Researcher: The target is the bacterial FAD assembly factor SdhE: MDERHFNRLRWRCRRGLLELDLTLQSFLDRQFAQLTPPEQWAFEILLEAPDNTLLAYLHGMEQPQETELRQIVAKIRQ

The starting nanobody is: QVQLVESGGGMVQPGGSLRLSCAASGFLKNFRSASWVRRAPGKGPEWVSTIRKEGGSTSYADSVKGRFTISRDNAKNTLYLQMNSLKPEDTALYYCATADVLGNKLYLHWGQGTQVTVSS

Backbone model:
Amino acid sequence: MDERHFNRLRWRCRRGLLELDLTLQSFLDRQFAQLTPPEQWAFEILLEAPDNTLLAYLHGMEQPQETELRQIVAKIRQ
Amino acid sequence: QVQLVESGGGMVQPGGSLRLSCAASGFLKNFRSASWVRRAPGKGPEWVSTIRKEGGSTSYADSVKGRFTISRDNAKNTLYLQMNSLKPEDTALYYCATADVLGNKLYLHWGQGTQVTVSS
Repeated sequence: MDERHFNRLRWRCRRGLLELDLTLQSFLDRQFAQLTPPEQWAFEILLEAPDNTLLAYLHGMEQPQETELRQIVAKIRQ
Repeated sequence: QVQLVESGGGMVQPGGSLRLSCAASGFLKNFRSASWVRRAPGKGPEWVSTIRKEGGSTSYADSVKGRFTISRDNAKNTLYLQMNSLKPEDTALYYCATADVLGNKLYLHWGQGTQVTVSS
């Protein structure tokens, strides 16, 4: 993944909600590079979700339907 | 109901070109992003490229950068992957996938795949 793509991804992790920003940016900085390419893609797709939906996922109040998205949410919540 | 149908695969020699198409049916005019993902024999899925609706940005796996180009035709509701300078390691089943948001829920749709074989 090149620097421009990673910087766009970092920008997408800034949702304007403190809890989301801290959680997503921490995961991006500490764990994203260690993900497999399919997992990295799943994380990028997850960022398409609305903020309230992301919060519900990260709090365990709702799960994505797709297995790939459920797995990446579980990694973020660790 | 959303259905994605890939086409354009086939056999080609190293250095050749192919153009893959992914035709979407149903309510897919407003998907937020679309991707190509490939699965080589005996390997797990590998992300290839993504195009986002917002901003029109494109991204590519390092292994295909400079050789592949993702594009979309909104009028035809079709996603494309132009593949140039093909190598034997590009041999795989190529899937398109779309991400959509409806009713504050994220949906991921997959096609059935189209085979690309690069060999002498």

Where do they meet?

Modeller: On a mostly helical face of SdhE, with hydrophobic Trp41, Ile45, Leu46 and Pro50, basic Arg8 and Arg12, and acidic Glu44, Glu48 and Glu66. The nanobody uses its framework and all three CDR loops. Numbering is sequential along each chain, not by an antibody scheme. Every structure and outcome here is computed rather than measured.

Researcher: Each variant builds on the best design so far, the incumbent. What do R52Y, S57A, A99L and K105H do?

Modeller: They are expected to hurt badly. In the starting binder, CDR2's Arg52 forms a salt bridge with target Glu48, and CDR3's Ala99 rests against target Ile45; the other two positions only graze SdhE. The variant has no reliable pose, so the cause is unclear.

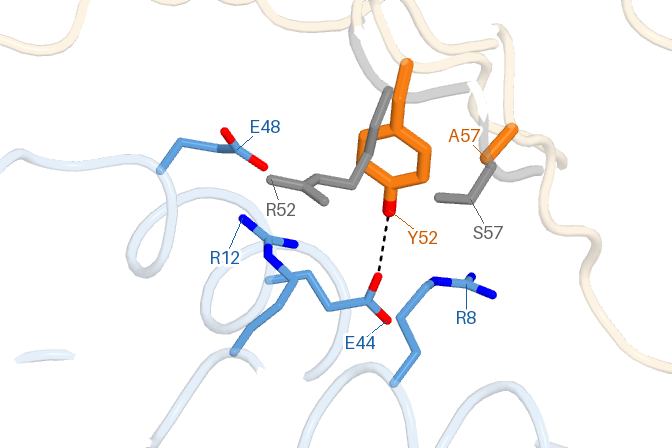
R52Y and S57A near target Arg8, Arg12 and Glu48, with old side chains gray, new ones orange and target residues blue. Only one of the repeated predictions is pictured each time, with dashes for its possible hydrogen bonds; the discussion ignores those that don't recur across predictions.

Researcher: And V101M alone?

Modeller: It is predicted to bind far more weakly. Val101 in CDR3 sits against target Pro50, and with methionine the binder cannot be placed confidently. That spot may need a compact side chain.

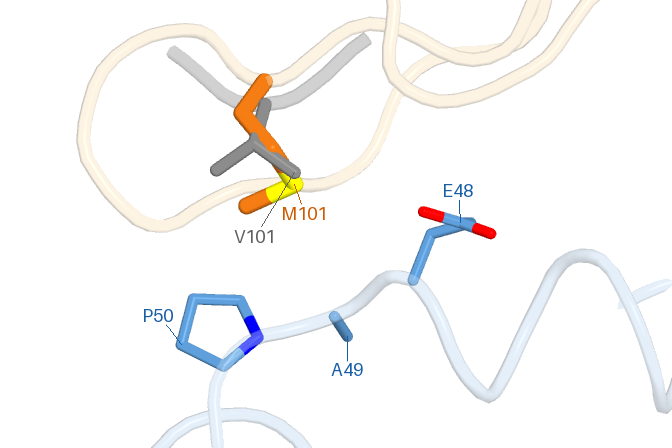
V101M near target Glu48, Ala49 and Pro50.

Researcher: What about R52H, N104I and L108K?

Modeller: Much weaker binding is predicted. Besides Arg52, this replaces CDR3's Asn104, on target Pro50, and Leu108, on target Trp41 and Glu66. Lysine may suit the tryptophan poorly, but no dependable pose shows that.

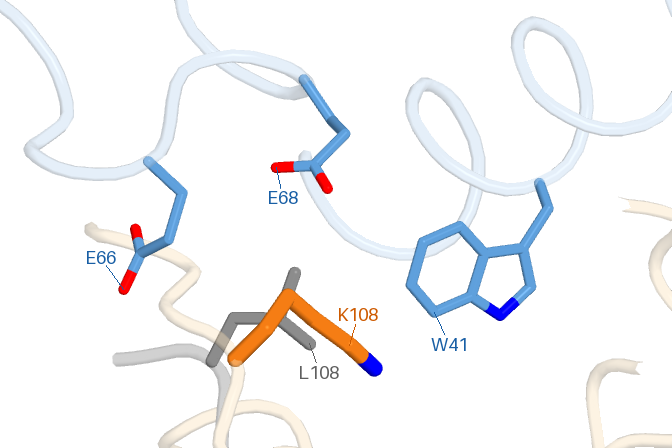
L108K, overlaid on the incumbent's pose, near target Trp41, Glu66 and Glu68.

Researcher: R52N, A99F, L106I and L108V?

Modeller: These are expected to hurt severely. The binder's Leu106 nestles among target Ile45, Leu46, Glu48, Ala49 and Leu69, where even different branching could spoil the fit. With four changes and an uncertain pose, that is conjecture.

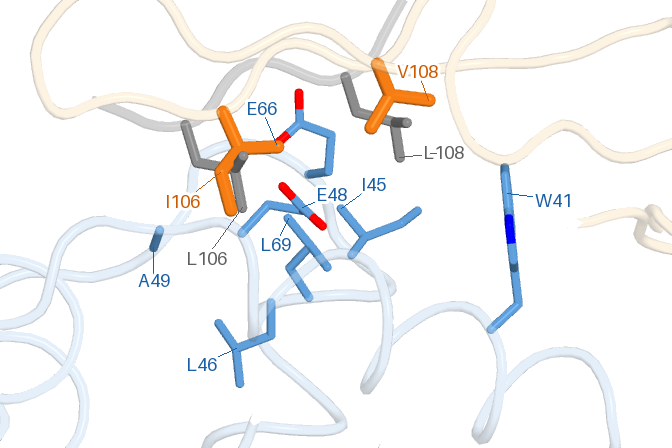
L106I and L108V near target Trp41, Ile45, Leu46 and Leu69.

Researcher: How do T50M, R52F, A99H and N104H fare?

Modeller: The variant is predicted to bind far more weakly, with no convincing placement. The binder's small Thr50 and Ala99 lie by target Trp41 and Ile45 respectively, so larger replacements might crowd them.

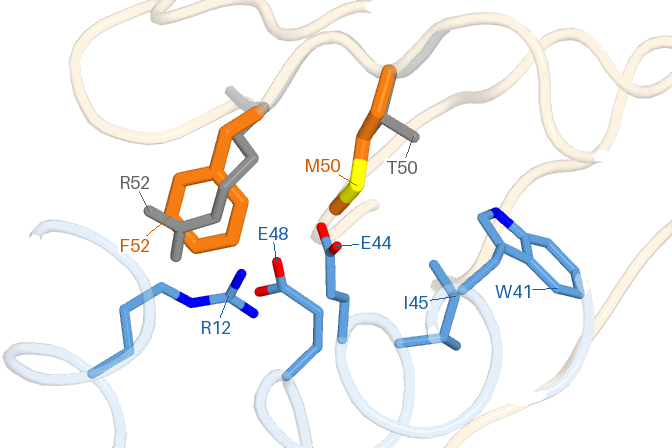
R52F and T50M, overlaid on the incumbent's pose, near target Arg12, Trp41 and Glu48.

Researcher: R52Y with N104E and K105I?

Modeller: That is expected to hurt greatly. Tyrosine cannot keep the salt bridge to target Glu48, but without a trustworthy pose no single change can be blamed.

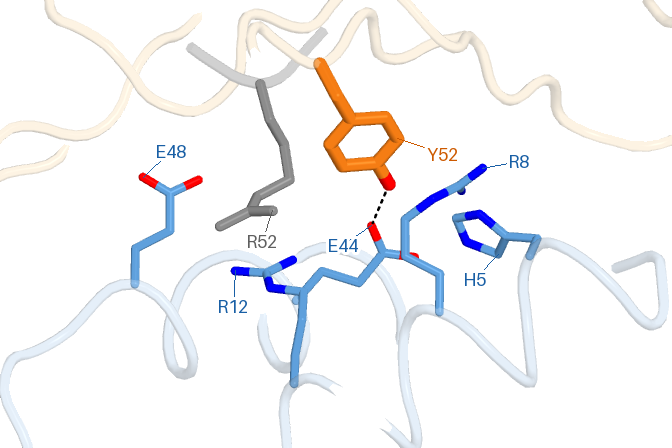
R52Y near target Arg8, Arg12, Glu44 and Glu48.

Researcher: What of R32Y, S33K and T58E?

Modeller: Predicted binding is much weaker. In the incumbent, CDR1's Arg32 hydrogen-bonds to the backbone of target Glu48, Ser33 brushes that residue, and Thr58's backbone bonds to target Arg8. The new contacts are too uncertain to interpret.

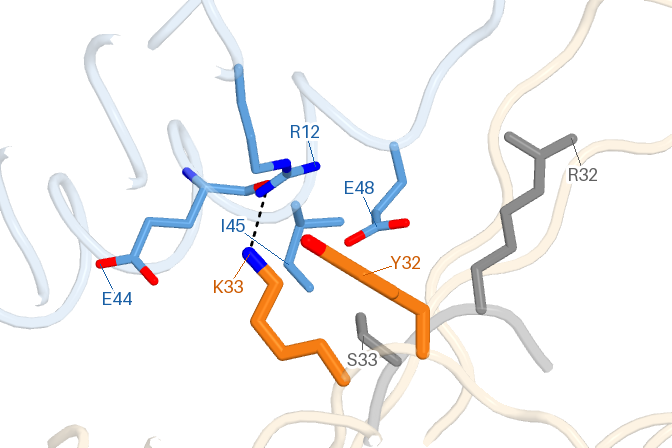
S33K and R32Y near target Glu44, Ile45 and Glu48.

Researcher: And Y107R?

Modeller: It is expected to help, and this variant replaces the start as incumbent. CDR3's Tyr107 lies against target Gln65, whereas arginine only grazes target Glu66. Charge attraction may contribute, though so slight a contact explains little.

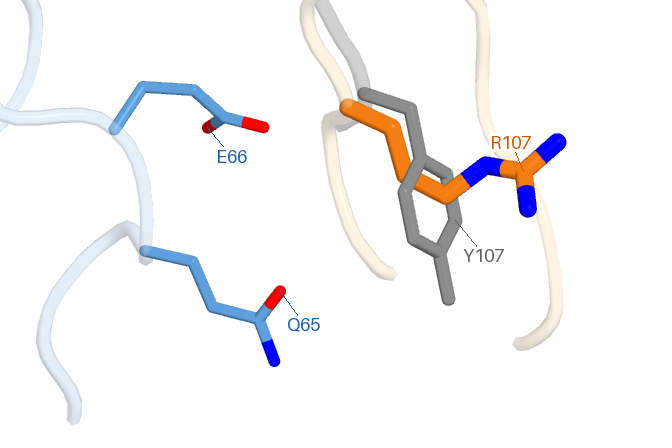
Y107R near target Gln65 and Glu66.

Researcher: S33I, R52Y, E54D and S57D?

Modeller: This variant is predicted to bind more tightly, and all four changes carry forward. Ile33 lies against target Glu44, Ile45 and Glu48, where serine hardly reached. Tyr52 gives up the salt bridge but removes a positive charge beside target Arg12, and hydrogen-bonds to that arginine and target Glu44. Asp57 gains a salt bridge with target Arg8, while Asp54 makes no lasting contact. CDR2 plausibly now suits the basic patch better, although R52Y also appears in two losing variants, so context seems to matter.

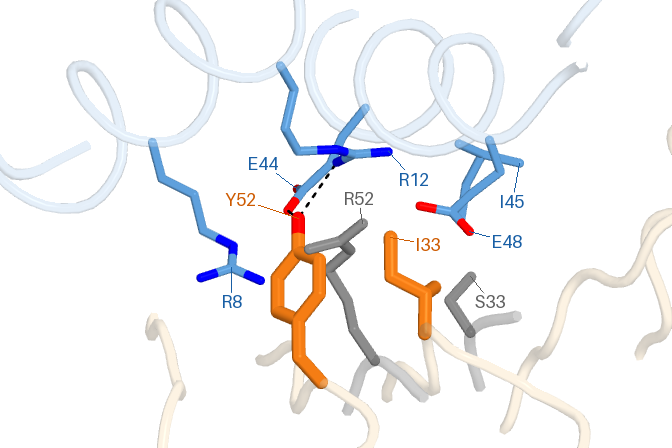
R52Y and S33I near target Arg12, Glu44, Ile45 and Glu48.

Researcher: What do G56D, A99P and D100T do?

Modeller: They are expected to help, giving a new incumbent. Pro99 keeps alanine's contact with target Ile45 and adds target Glu48; the other two have no steady partner. Elsewhere, Asp57 gains a hydrogen bond to target His5. Proline may stiffen CDR3, but its effect is not isolated.

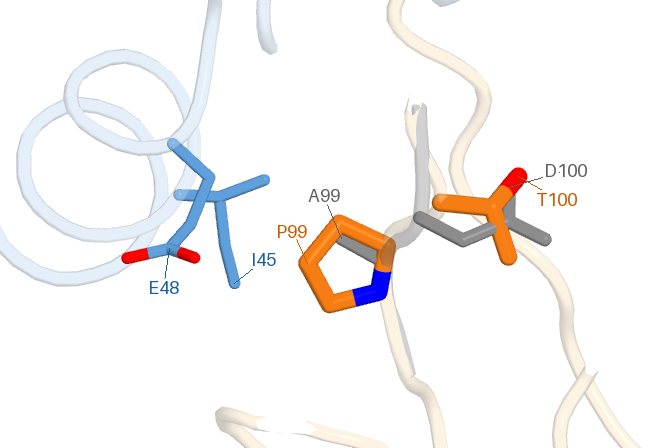
A99P and D100T near target Ile45 and Glu48.

Researcher: R32S, A34G and K105I?

Modeller: Tighter binding is predicted, so these are kept too. Ser32 trades arginine's salt bridge with target Glu48 for a hydrogen bond, and removes another positive charge near target Arg12, perhaps easing repulsion. The binder's Gly34 and Ile105 make no stable contact, while its Leu108 now reaches target Ile45.

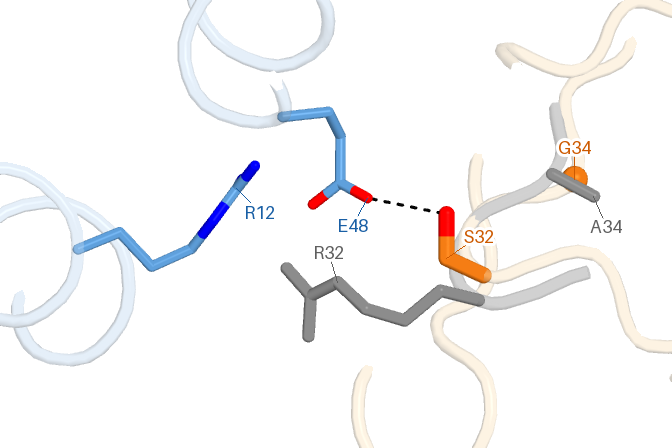
R32S and A34G near target Arg12 and Glu48.

Researcher: What about N104E alone?

Modeller: It is expected to make little difference, and the incumbent stays. Either residue touches target Pro50 and bonds to target Thr53 through its backbone, which probably explains the tolerance.

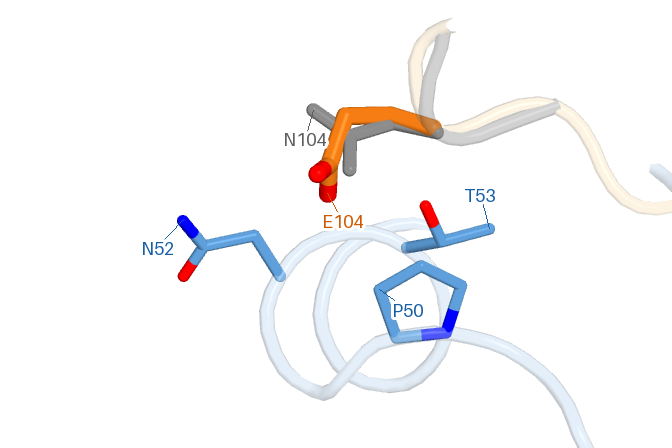
N104E near target Pro50, Asn52 and Thr53.

Researcher: I33T, Y52W and L106Y?

Modeller: Together they are expected to hurt badly. Thr33 hydrogen-bonds to target Glu48 but loses target Ile45. Trp52 lacks tyrosine's hydrogen bonds to target Arg12 and Glu44. Tyr106 bonds to the backbone of target Ile45 but leaves target Leu46. The new polar contacts apparently fail to repay those losses.

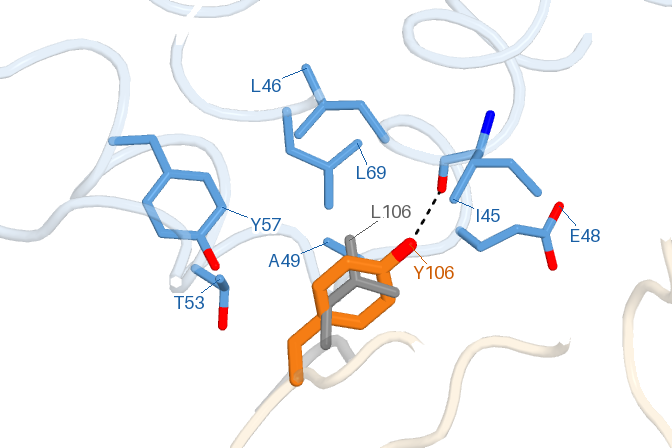
L106Y near target Ile45, Leu46, Ala49 and Leu69.

Researcher: K53R?

Modeller: Predicted binding is about the same, so it is not kept. Neither side chain at this CDR2 position steadily engages SdhE, and the charge is conserved.

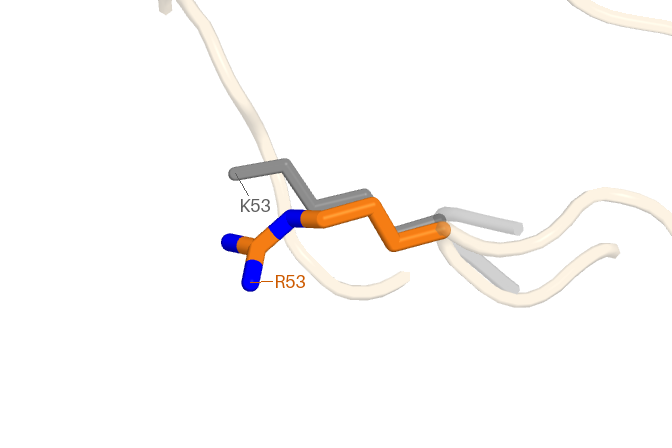
K53R, with no target residue close enough to draw.

Researcher: How about L102I, G103N and N104E?

Modeller: They are expected to be neutral, leaving the incumbent in place. CDR3 positions 102 and 103 have no consistent partner before or after, and Glu104 preserves the contacts with target Pro50 and Thr53.

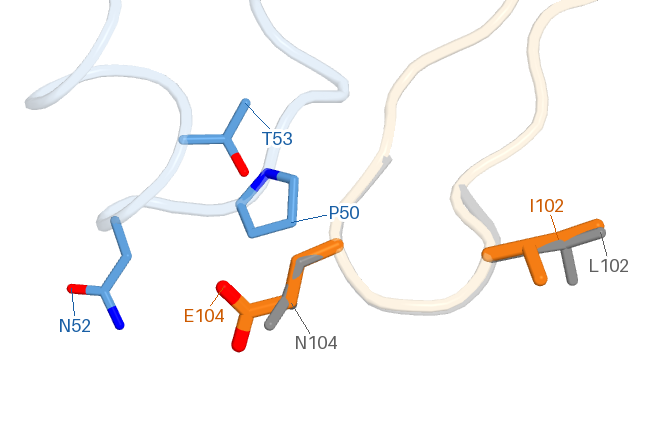
N104E and L102I near target Pro50, Asn52 and Thr53.

Researcher: And F31I?

Modeller: No real shift is predicted, so Phe31 stays. This CDR1 position makes no sustained contact with either side chain.

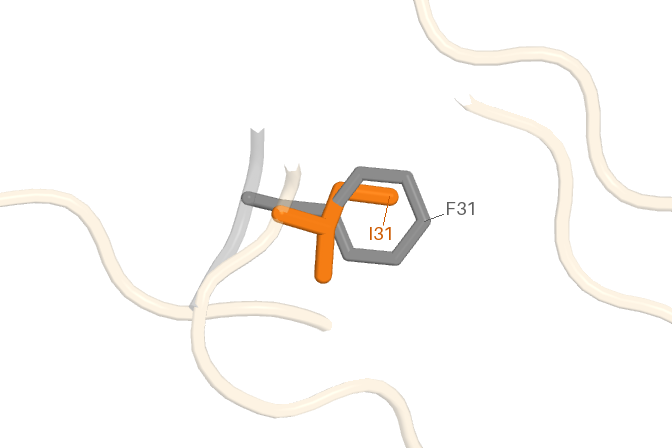
F31I, with no target residue near enough to show.

Researcher: G103N by itself?

Modeller: It is expected neither to help nor to hurt, and is dropped. Like glycine, Asn103 finds no steady partner; the binder's Asp57 settles against target His5 without evident benefit.

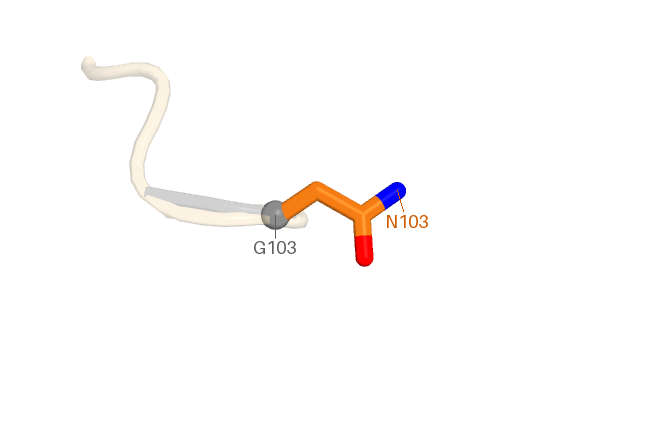
G103N, with no target residue within drawing range.

Researcher: N30G, I33M, V101T and L102V?

Modeller: This variant is predicted to bind more weakly, and the incumbent holds. Met33 still covers target Ile45 and Glu48, and binder positions 30 and 102 remain unengaged. Thr101 brings a polar group to target Pro50, and Tyr52 loses contact with target Arg8; either could contribute.

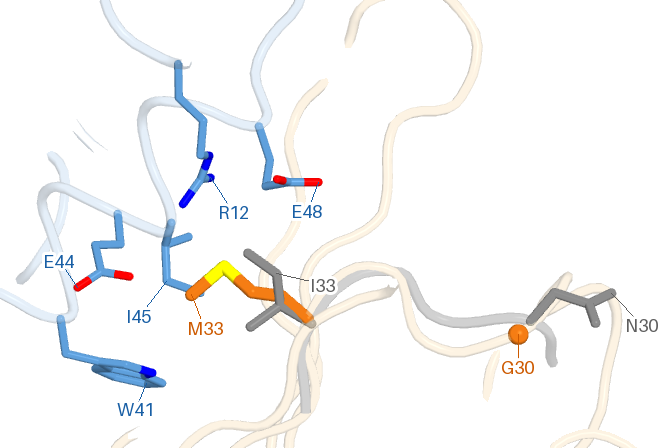
I33M and N30G, with target Glu44, Ile45 and Glu48.

Researcher: D56T, V101D and R107K?

Modeller: They are expected to hurt greatly. In the incumbent, Arg107 now hydrogen-bonds to target Gln65 and forms a salt bridge with target Glu66; lysine merely skims both. Asp101 stays on target Pro50, probably a poor neighbour for a charge. Binder position 56 only brushes target Arg4 either way.

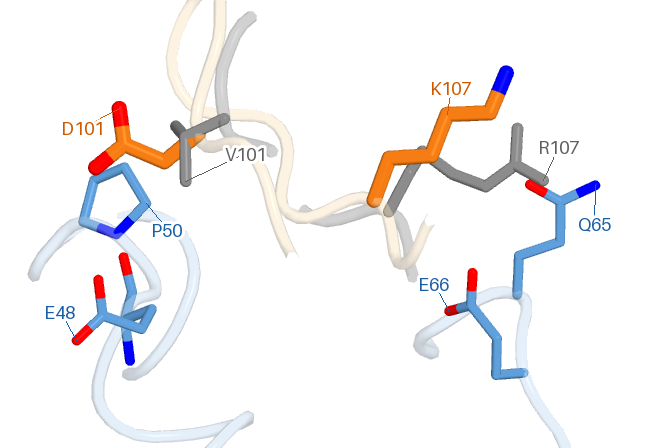
R107K and V101D near target Pro50, Gln65 and Glu66.

Researcher: Which design comes out best?

Modeller: The one carrying R32S, S33I, A34G, R52Y, E54D, G56D, S57D, A99P, D100T, K105I and Y107R. It is predicted to bind far more tightly than the start, with a confidently modelled interface: QVQLVESGGGMVQPGGSLRLSCAASGFLKNFSIGSWVRRAPGKGPEWVSTIYKDGDDTSYADSVKGRFTISRDNAKNTLYLQMNSLKPEDTALYYCATPTVLGNILRLHWGQGTQVTVSS

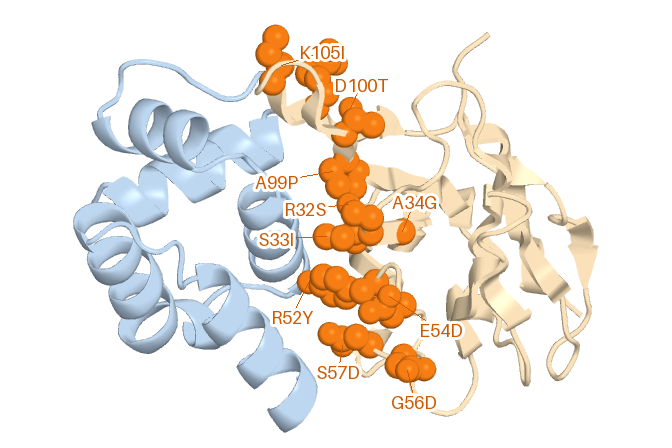
The final complex, with SdhE pale blue, the binder pale orange and side chains that differ from the start as orange spheres.

Researcher: So what does this target want from a binder?

Modeller: The predictions favor a hydrophobic centre. The binder's Val37, Trp47, Ala97, Leu108 and Trp110 surround target Trp41, with Ser35 adding a hydrogen bond. Its Ile33 and Pro99 cover target Ile45, Leu106 fits against target Leu46 and Leu69, and compact Val101 meets target Pro50.

Around that centre they favor matched polar groups: Tyr52 between target Arg12 and Glu44, Asp57 at target Arg8, Ser32 at target Glu48, and Arg107 at target Gln65 and Glu66. Only Y107R is expected to help on the evidence of a single change; the other gains come in groups.

They disfavor long or polar side chains at binder position 101 and, less certainly, bulky ones at 99 and 106 or positive charge beside target Arg12. The changes tried at binder positions 31, 53 and 103, like N104E, offer no predicted gain.